User: How does this 64-residue minibinder sit on its target, a PemK/MazF family toxin from a type II toxin-antitoxin system?
Target: MGALVVARGELWWLETPDEKGRPVLVISRDQANEVLRRVMVAPVTRTLRRAPSQLPVGPDEGLPTESVANFDDLASVPRSLLVRRLGALGPRIGDLGEALRGMADC
Starting binder: MSPEERRKKIDEKNQRLHDELVAEDPEYREVYEQSKREGKNDSPFVIILKYLFDEEEVKEILGN

In silico complex, binder last:
Amino acid sequence: MGALVVARGELWWLETPDEKGRPVLVISRDQANEVLRRVMVAPVTRTLRRAPSQLPVGPDEGLPTESVANFDDLASVPRSLLVRRLGALGPRIGDLGEALRGMADC
Amino acid sequence: MSPEERRKKIDEKNQRLHDELVAEDPEYREVYEQSKREGKNDSPFVIILKYLFDEEEVKEILGN
Repeated sequence: MGALVVARGELWWLETPDEKGRPVLVISRDQANEVLRRVMVAPVTRTLRRAPSQLPVGPDEGLPTESVANFDDLASVPRSLLVRRLGALGPRIGDLGEALRGMADC
Repeated sequence: MSPEERRKKIDEKNQRLHDELVAEDPEYREVYEQSKREGKNDSPFVIILKYLFDEEEVKEILGN
């Protein structure tokens, strides 16, 4: 159990060696997040397309500006690259299912 | 990009993620293997959902 505990529904800053860092939304289960070297995330961008697969996130969740988490671009990343907790969905944790339904509705 | 091309790119991304998880995550691999044992032809996206959520949640997401 390391110093950085990562939980589903949290927003974290992802540092990638060769790229500009970016926010990501953690979607993998808490039990897996504690034991596995990698976590599953939805990348966060500032492009607001209002697509069903995009989940709005913003200052209420700890981000500097209105953004979207992109469920059409899921990724598995090393847990060690999640370097700073930005915030969390909090009461909106149930919205993960809605965004994934938007993915399936294709 | 057309909607069809966007869907294909999404499917390709999900396939790549699936292949990575099967190789690197034993818990994910077991979800995939269980689907096969049940005779299901689940797509990579559906396997990802089953990995992330309980059976009831998956049904709600897929609309079943």

Expert: All structures and binding outcomes here are computed, with no measurements behind them. On binder helix 1, R7 hydrogen-bonds to the backbone of target M103, I10 rests on target D72, and L17 lies along target L74 to S76. Binder K13 forms a salt bridge with target D73, as E20 and E24 do with target R38.

On binder helix 3, F45 covers target M103 and A104, while Y51 and L52 meet target M40 and R29. Binder F53 and I61 touch target L100.

User: With that as the baseline, does the K13H mutant improve binding?

Expert: No, it is a predicted regression. Histidine still touches target D73 and adds a hydrogen bond to the target's L74 backbone, but this apparently cannot replace the lost salt bridge.

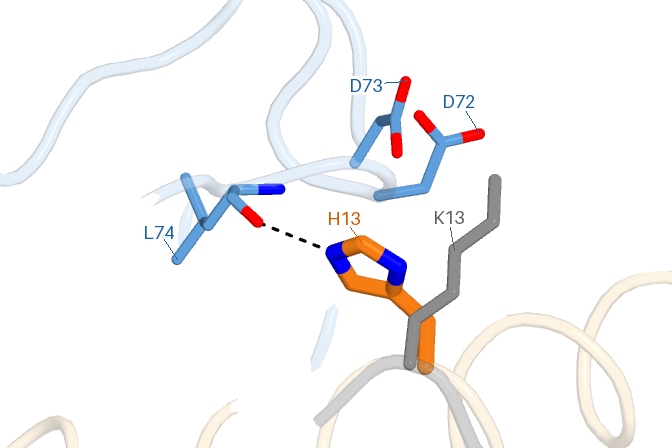
K13H near target D72, D73 and L74, with the old side chain gray, the new one orange and target residues blue. Here and below, any dashes link polar atoms that lie close in one sampled model; the discussion ignores those that don't recur across predictions.

User: Where does L52Y stand relative to the baseline?

Expert: Far behind, in the prediction. Leucine fits against target I27, S28 and M40, whereas the mutant cannot be placed reliably. The larger ring may lack room in these surroundings.

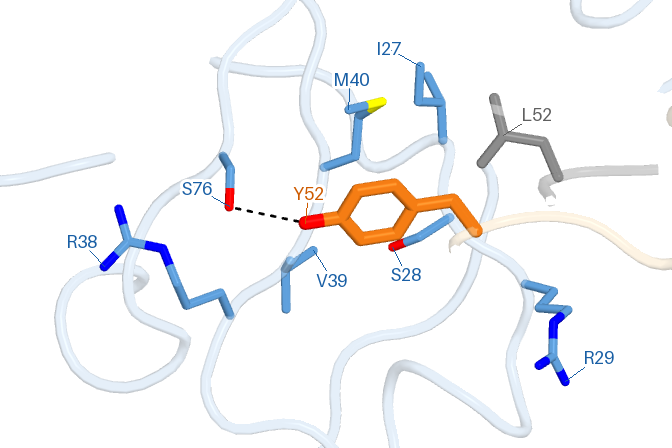
L52Y beside target I27, S28, R29 and M40.

User: Say what F45L does to the interaction.

Expert: It tightens the modelled interaction and becomes the baseline. Leucine keeps phenylalanine's contacts with target M103 and A104, while binder R6 gains a hydrogen bond to target S53 and a salt bridge with D72. A smaller hydrophobic residue may let the binder settle closer.

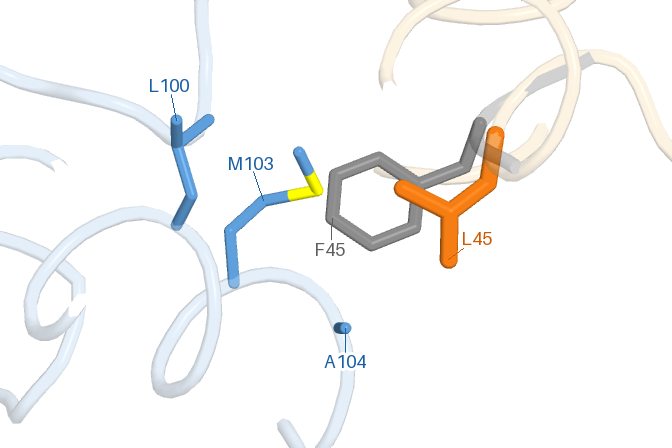
F45L against target L100, M103 and A104.

User: Is F53R worse at binding than the baseline?

Expert: Yes, it is predicted to be worse. This loop position keeps its contact with target L100 but loses a backbone hydrogen bond to R29. Where phenylalanine rests against target R8, arginine brings a second positive charge, probably causing repulsion.

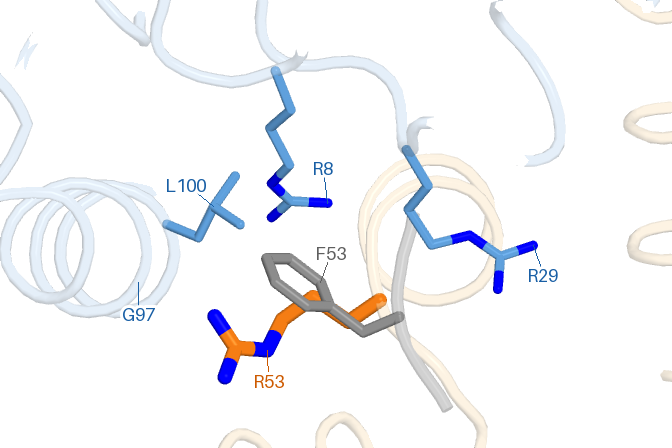
F53R near target R8, R29 and L100.

User: What's the likely effect of Y51I?

Expert: A large predicted loss in binding. Tyrosine leans on target M40, while isoleucine only grazes R29. Losing that packing with little in return may explain the drop.

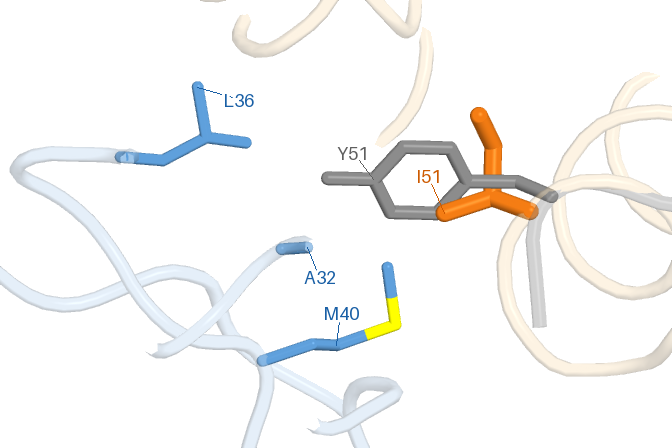
Y51I beside target A32, L36 and M40.

User: What's the binding outcome of R7M?

Expert: A large computed reduction, with no dependable placement. In the baseline, arginine hydrogen-bonds to the target backbone at M103 and A104 and touches C106. Methionine's side chain cannot donate those bonds, a likely cause.

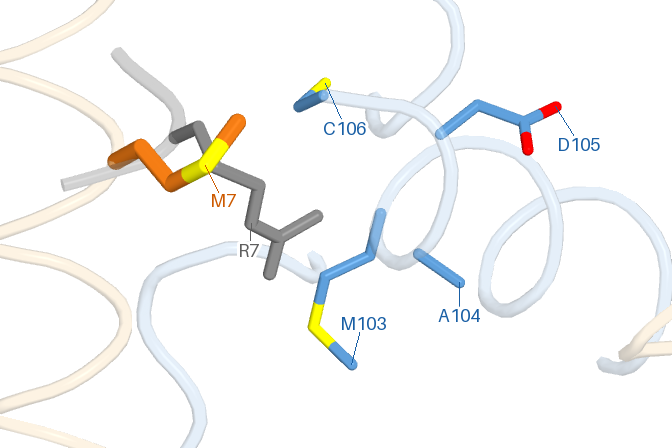
R7M near target M103, A104 and C106.

User: Does I10S improve binding?

Expert: No, a severe regression is predicted, and the binding mode becomes uncertain. Isoleucine fills the space against target D72, M103 and C106, for which serine is probably too small and polar.

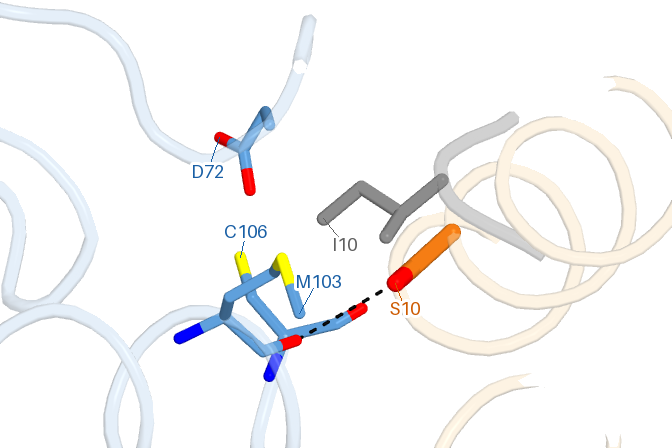
I10S among target D72, M103 and C106.

User: Where does K13Y stand against the baseline?

Expert: Far behind in predicted binding. No convincing complex emerges. Tyrosine cannot reproduce lysine's salt bridge to target D73, so both mutations here suggest that the positive charge matters.

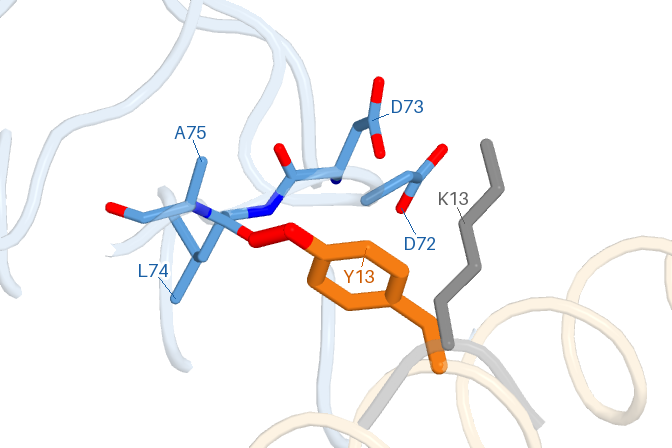
K13Y beside target D73, L74 and A75.

User: Say what N14L, Y51A and L52Y do together.

Expert: They tighten the predicted interaction, and all three enter the baseline. Binder Y52 lies against target S28, V39 and M40, hydrogen-bonds to S76 and pairs backbones with R29. Binder A51 gives up target M40 but makes a backbone hydrogen bond to R29, while position 14 remains peripheral.

Since L52Y alone fares badly, shrinking its neighbor may make room for the ring. However, N14L comes along and F45L is now present, so no single mutation earns the credit.

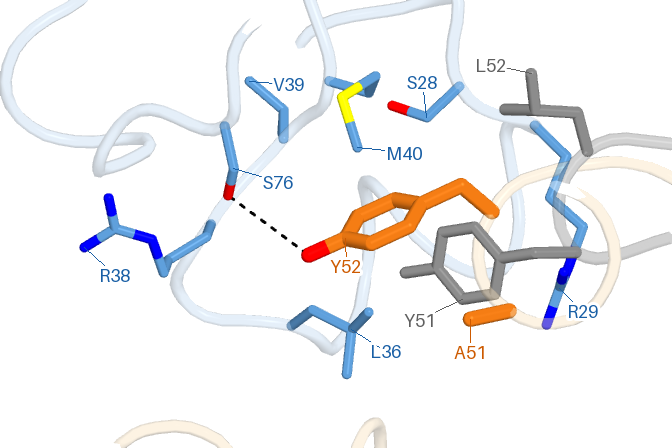
L52Y and Y51A near target S28, R29, V39, M40 and S76.

User: Is the mutant with E20V, L45D and Y52I worse than the baseline?

Expert: Yes, far worse by prediction, with no trustworthy arrangement. Binder E20 has little contact to lose, but L45D puts a charge where leucine meets target M103 and A104, and Y52I removes the ring lying on M40. Either could hurt, and their effects cannot be separated.

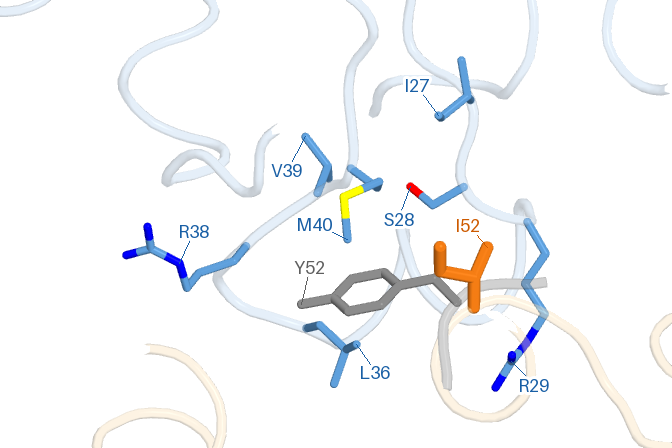
Y52I laid onto the earlier design's pose, near target S28, V39 and M40.

User: What's the likely effect of D54S?

Expert: A loss in binding is expected. Aspartate sits against target R29, which serine hardly reaches, and binder A51 loses its bond to that residue. A negative charge beside the arginine may help anchor this loop.

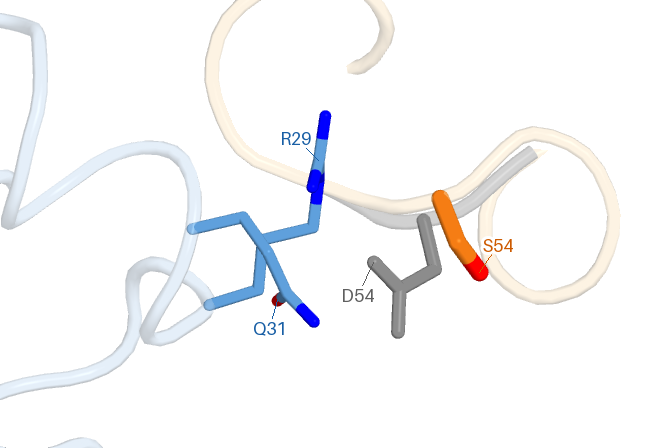
D54S beside target R29 and Q31.

User: What's the binding outcome of E20M?

Expert: A predicted improvement, which is carried forward. Glutamate begins with a salt bridge to target R38 but only brushes it in the current baseline. Methionine packs against that arginine, plausibly using the nonpolar stretch of its side chain.

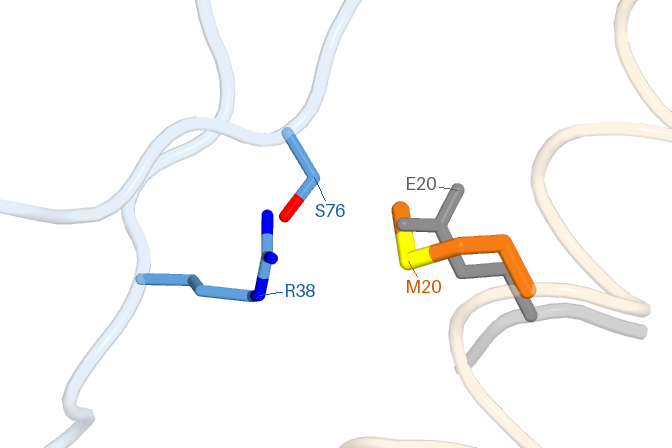
E20M near target R38 and S76.

User: Does combining L17Y, L45W and I61Q improve binding?

Expert: No, it is a large computed regression, leaving the binder's position unresolved. Bulky rings replace the leucines facing target M40 and M103, and a polar group replaces the isoleucine on target L100. Crowding and lost hydrophobic contact are both possible causes.

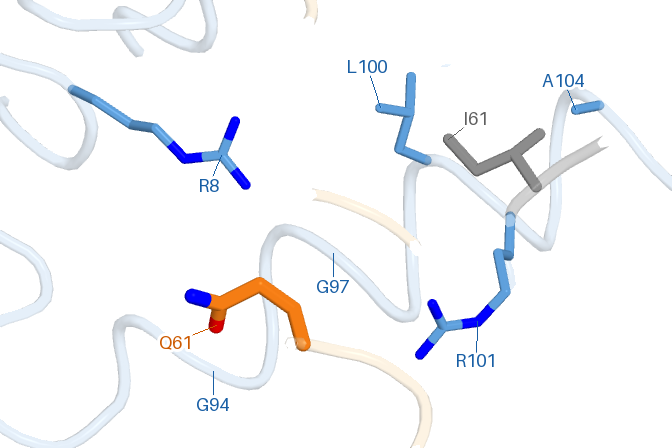
I61Q laid onto the earlier design's pose, near target G97, L100 and R101.

User: Where does the mutant with I10K, L21Y and D54N stand?

Expert: Far behind the baseline in the prediction, with no reliable fit. The original residues touch target D72 and M103, S76, and R29, respectively. Losing hydrophobicity at binder position 10 and charge at 54 echoes earlier setbacks, though L21Y could also contribute.

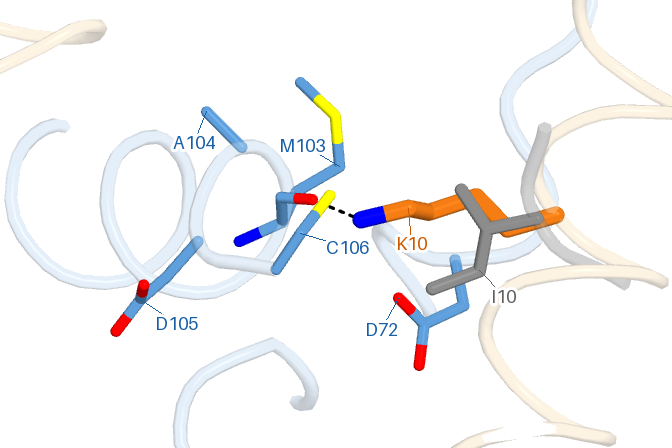
I10K near target D72, M103 and C106.

User: Say what R7H does to the interaction.

Expert: It greatly loosens the modelled interaction. Histidine still touches target C106 but loses the hydrogen bonds to the M103 and A104 backbone. Together with R7M, this points to a need for arginine's reach and hydrogen-bond donors.

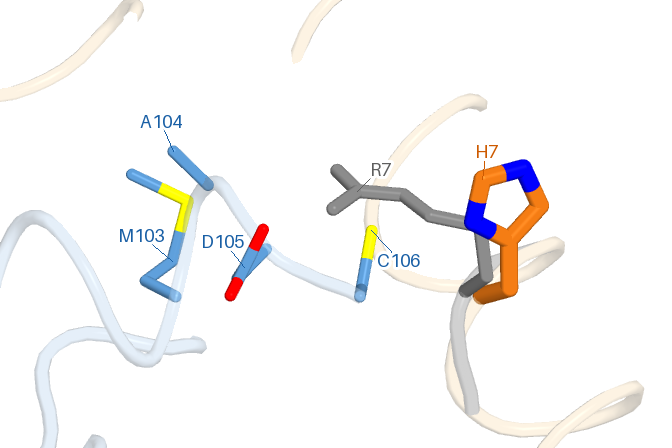
R7H beside target M103, A104 and C106.

User: Is the combination of R6N, R7F and F53D worse than the baseline?

Expert: Yes, predicted binding is much worse, and no clear docking emerges. It removes the arginines that bond to target D72 and the M103 backbone, and puts a charge where phenylalanine meets target I27 and L100. Any of these could be responsible.

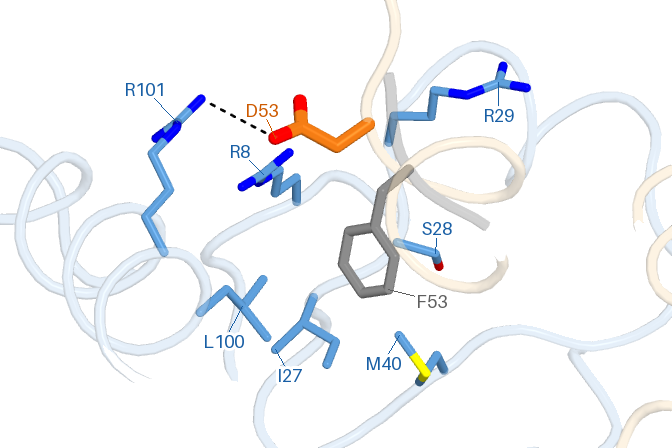
F53D among target R8, I27, S28 and L100.

User: What's the likely effect of L14E, L21F and F53W together?

Expert: A large expected loss in binding, without a credible placement. Tryptophan may overfill phenylalanine's site by target I27 and L100. The new charge near target M103 and added bulk near S76 are other candidates.

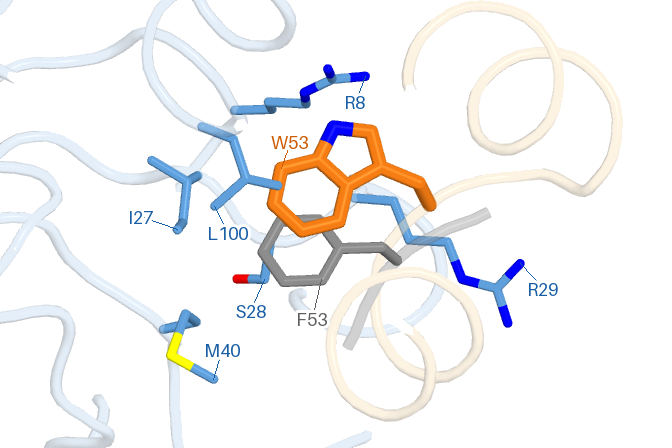
F53W near target I27, S28, R29 and L100.

User: What's the binding outcome of L17Q?

Expert: A computed improvement, making this the baseline. Leucine rests on target M40 and S76, whereas glutamine hydrogen-bonds to both the backbone and side chain of S76. Its amide seems to suit this polar spot on a target strand. Binder K13 also gains a bond to the target's D73 backbone, and binder L21 shifts from S76 to R38.

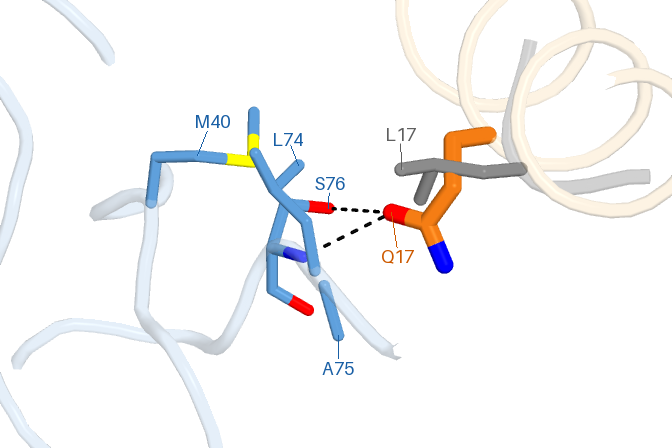
L17Q beside target M40, A75 and S76.

User: Which design is best overall?

Expert: The one carrying N14L, L17Q, E20M, F45L, Y51A and L52Y. It has a confidently modelled interface and is predicted to bind far better than the start.
Final binder: MSPEERRKKIDEKLQRQHDMLVAEDPEYREVYEQSKREGKNDSPLVIILKAYFDEEEVKEILGN

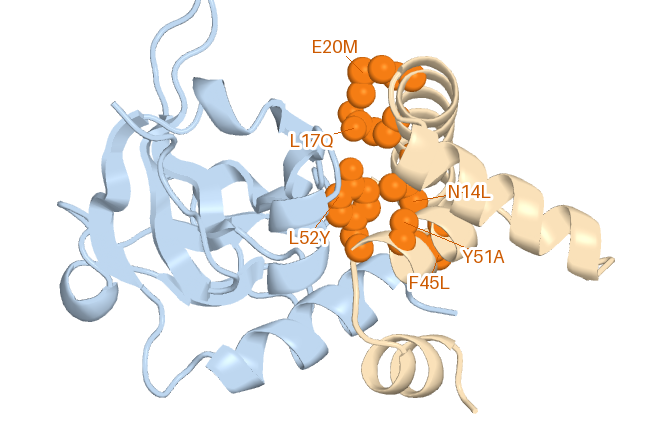
The final complex, with the target pale blue, the binder pale orange and side chains that differ from the start as orange spheres.

User: What does this target want from a binder?

Expert: On binder helix 1, the predictions favor arginine at 7 for the target's M103 and A104 backbone, hydrophobic isoleucine at 10, and lysine at 13 for target D73. Further along, they favor glutamine at 17 to bond with target S76 and methionine at 20 against target R38.

Elsewhere on the binder, they favor leucine at 45 over target M103 and A104, phenylalanine at 53 against target I27 and L100, and aspartate at 54 beside target R29. Tyrosine at 52, covering target M40, is favored only in the company of binder A51, L14 and L45.

They argue against removing the charges at 7, 13 or 54, placing a small polar residue at 10, bringing a positive charge near target R8, or introducing Y51I or L52Y alone.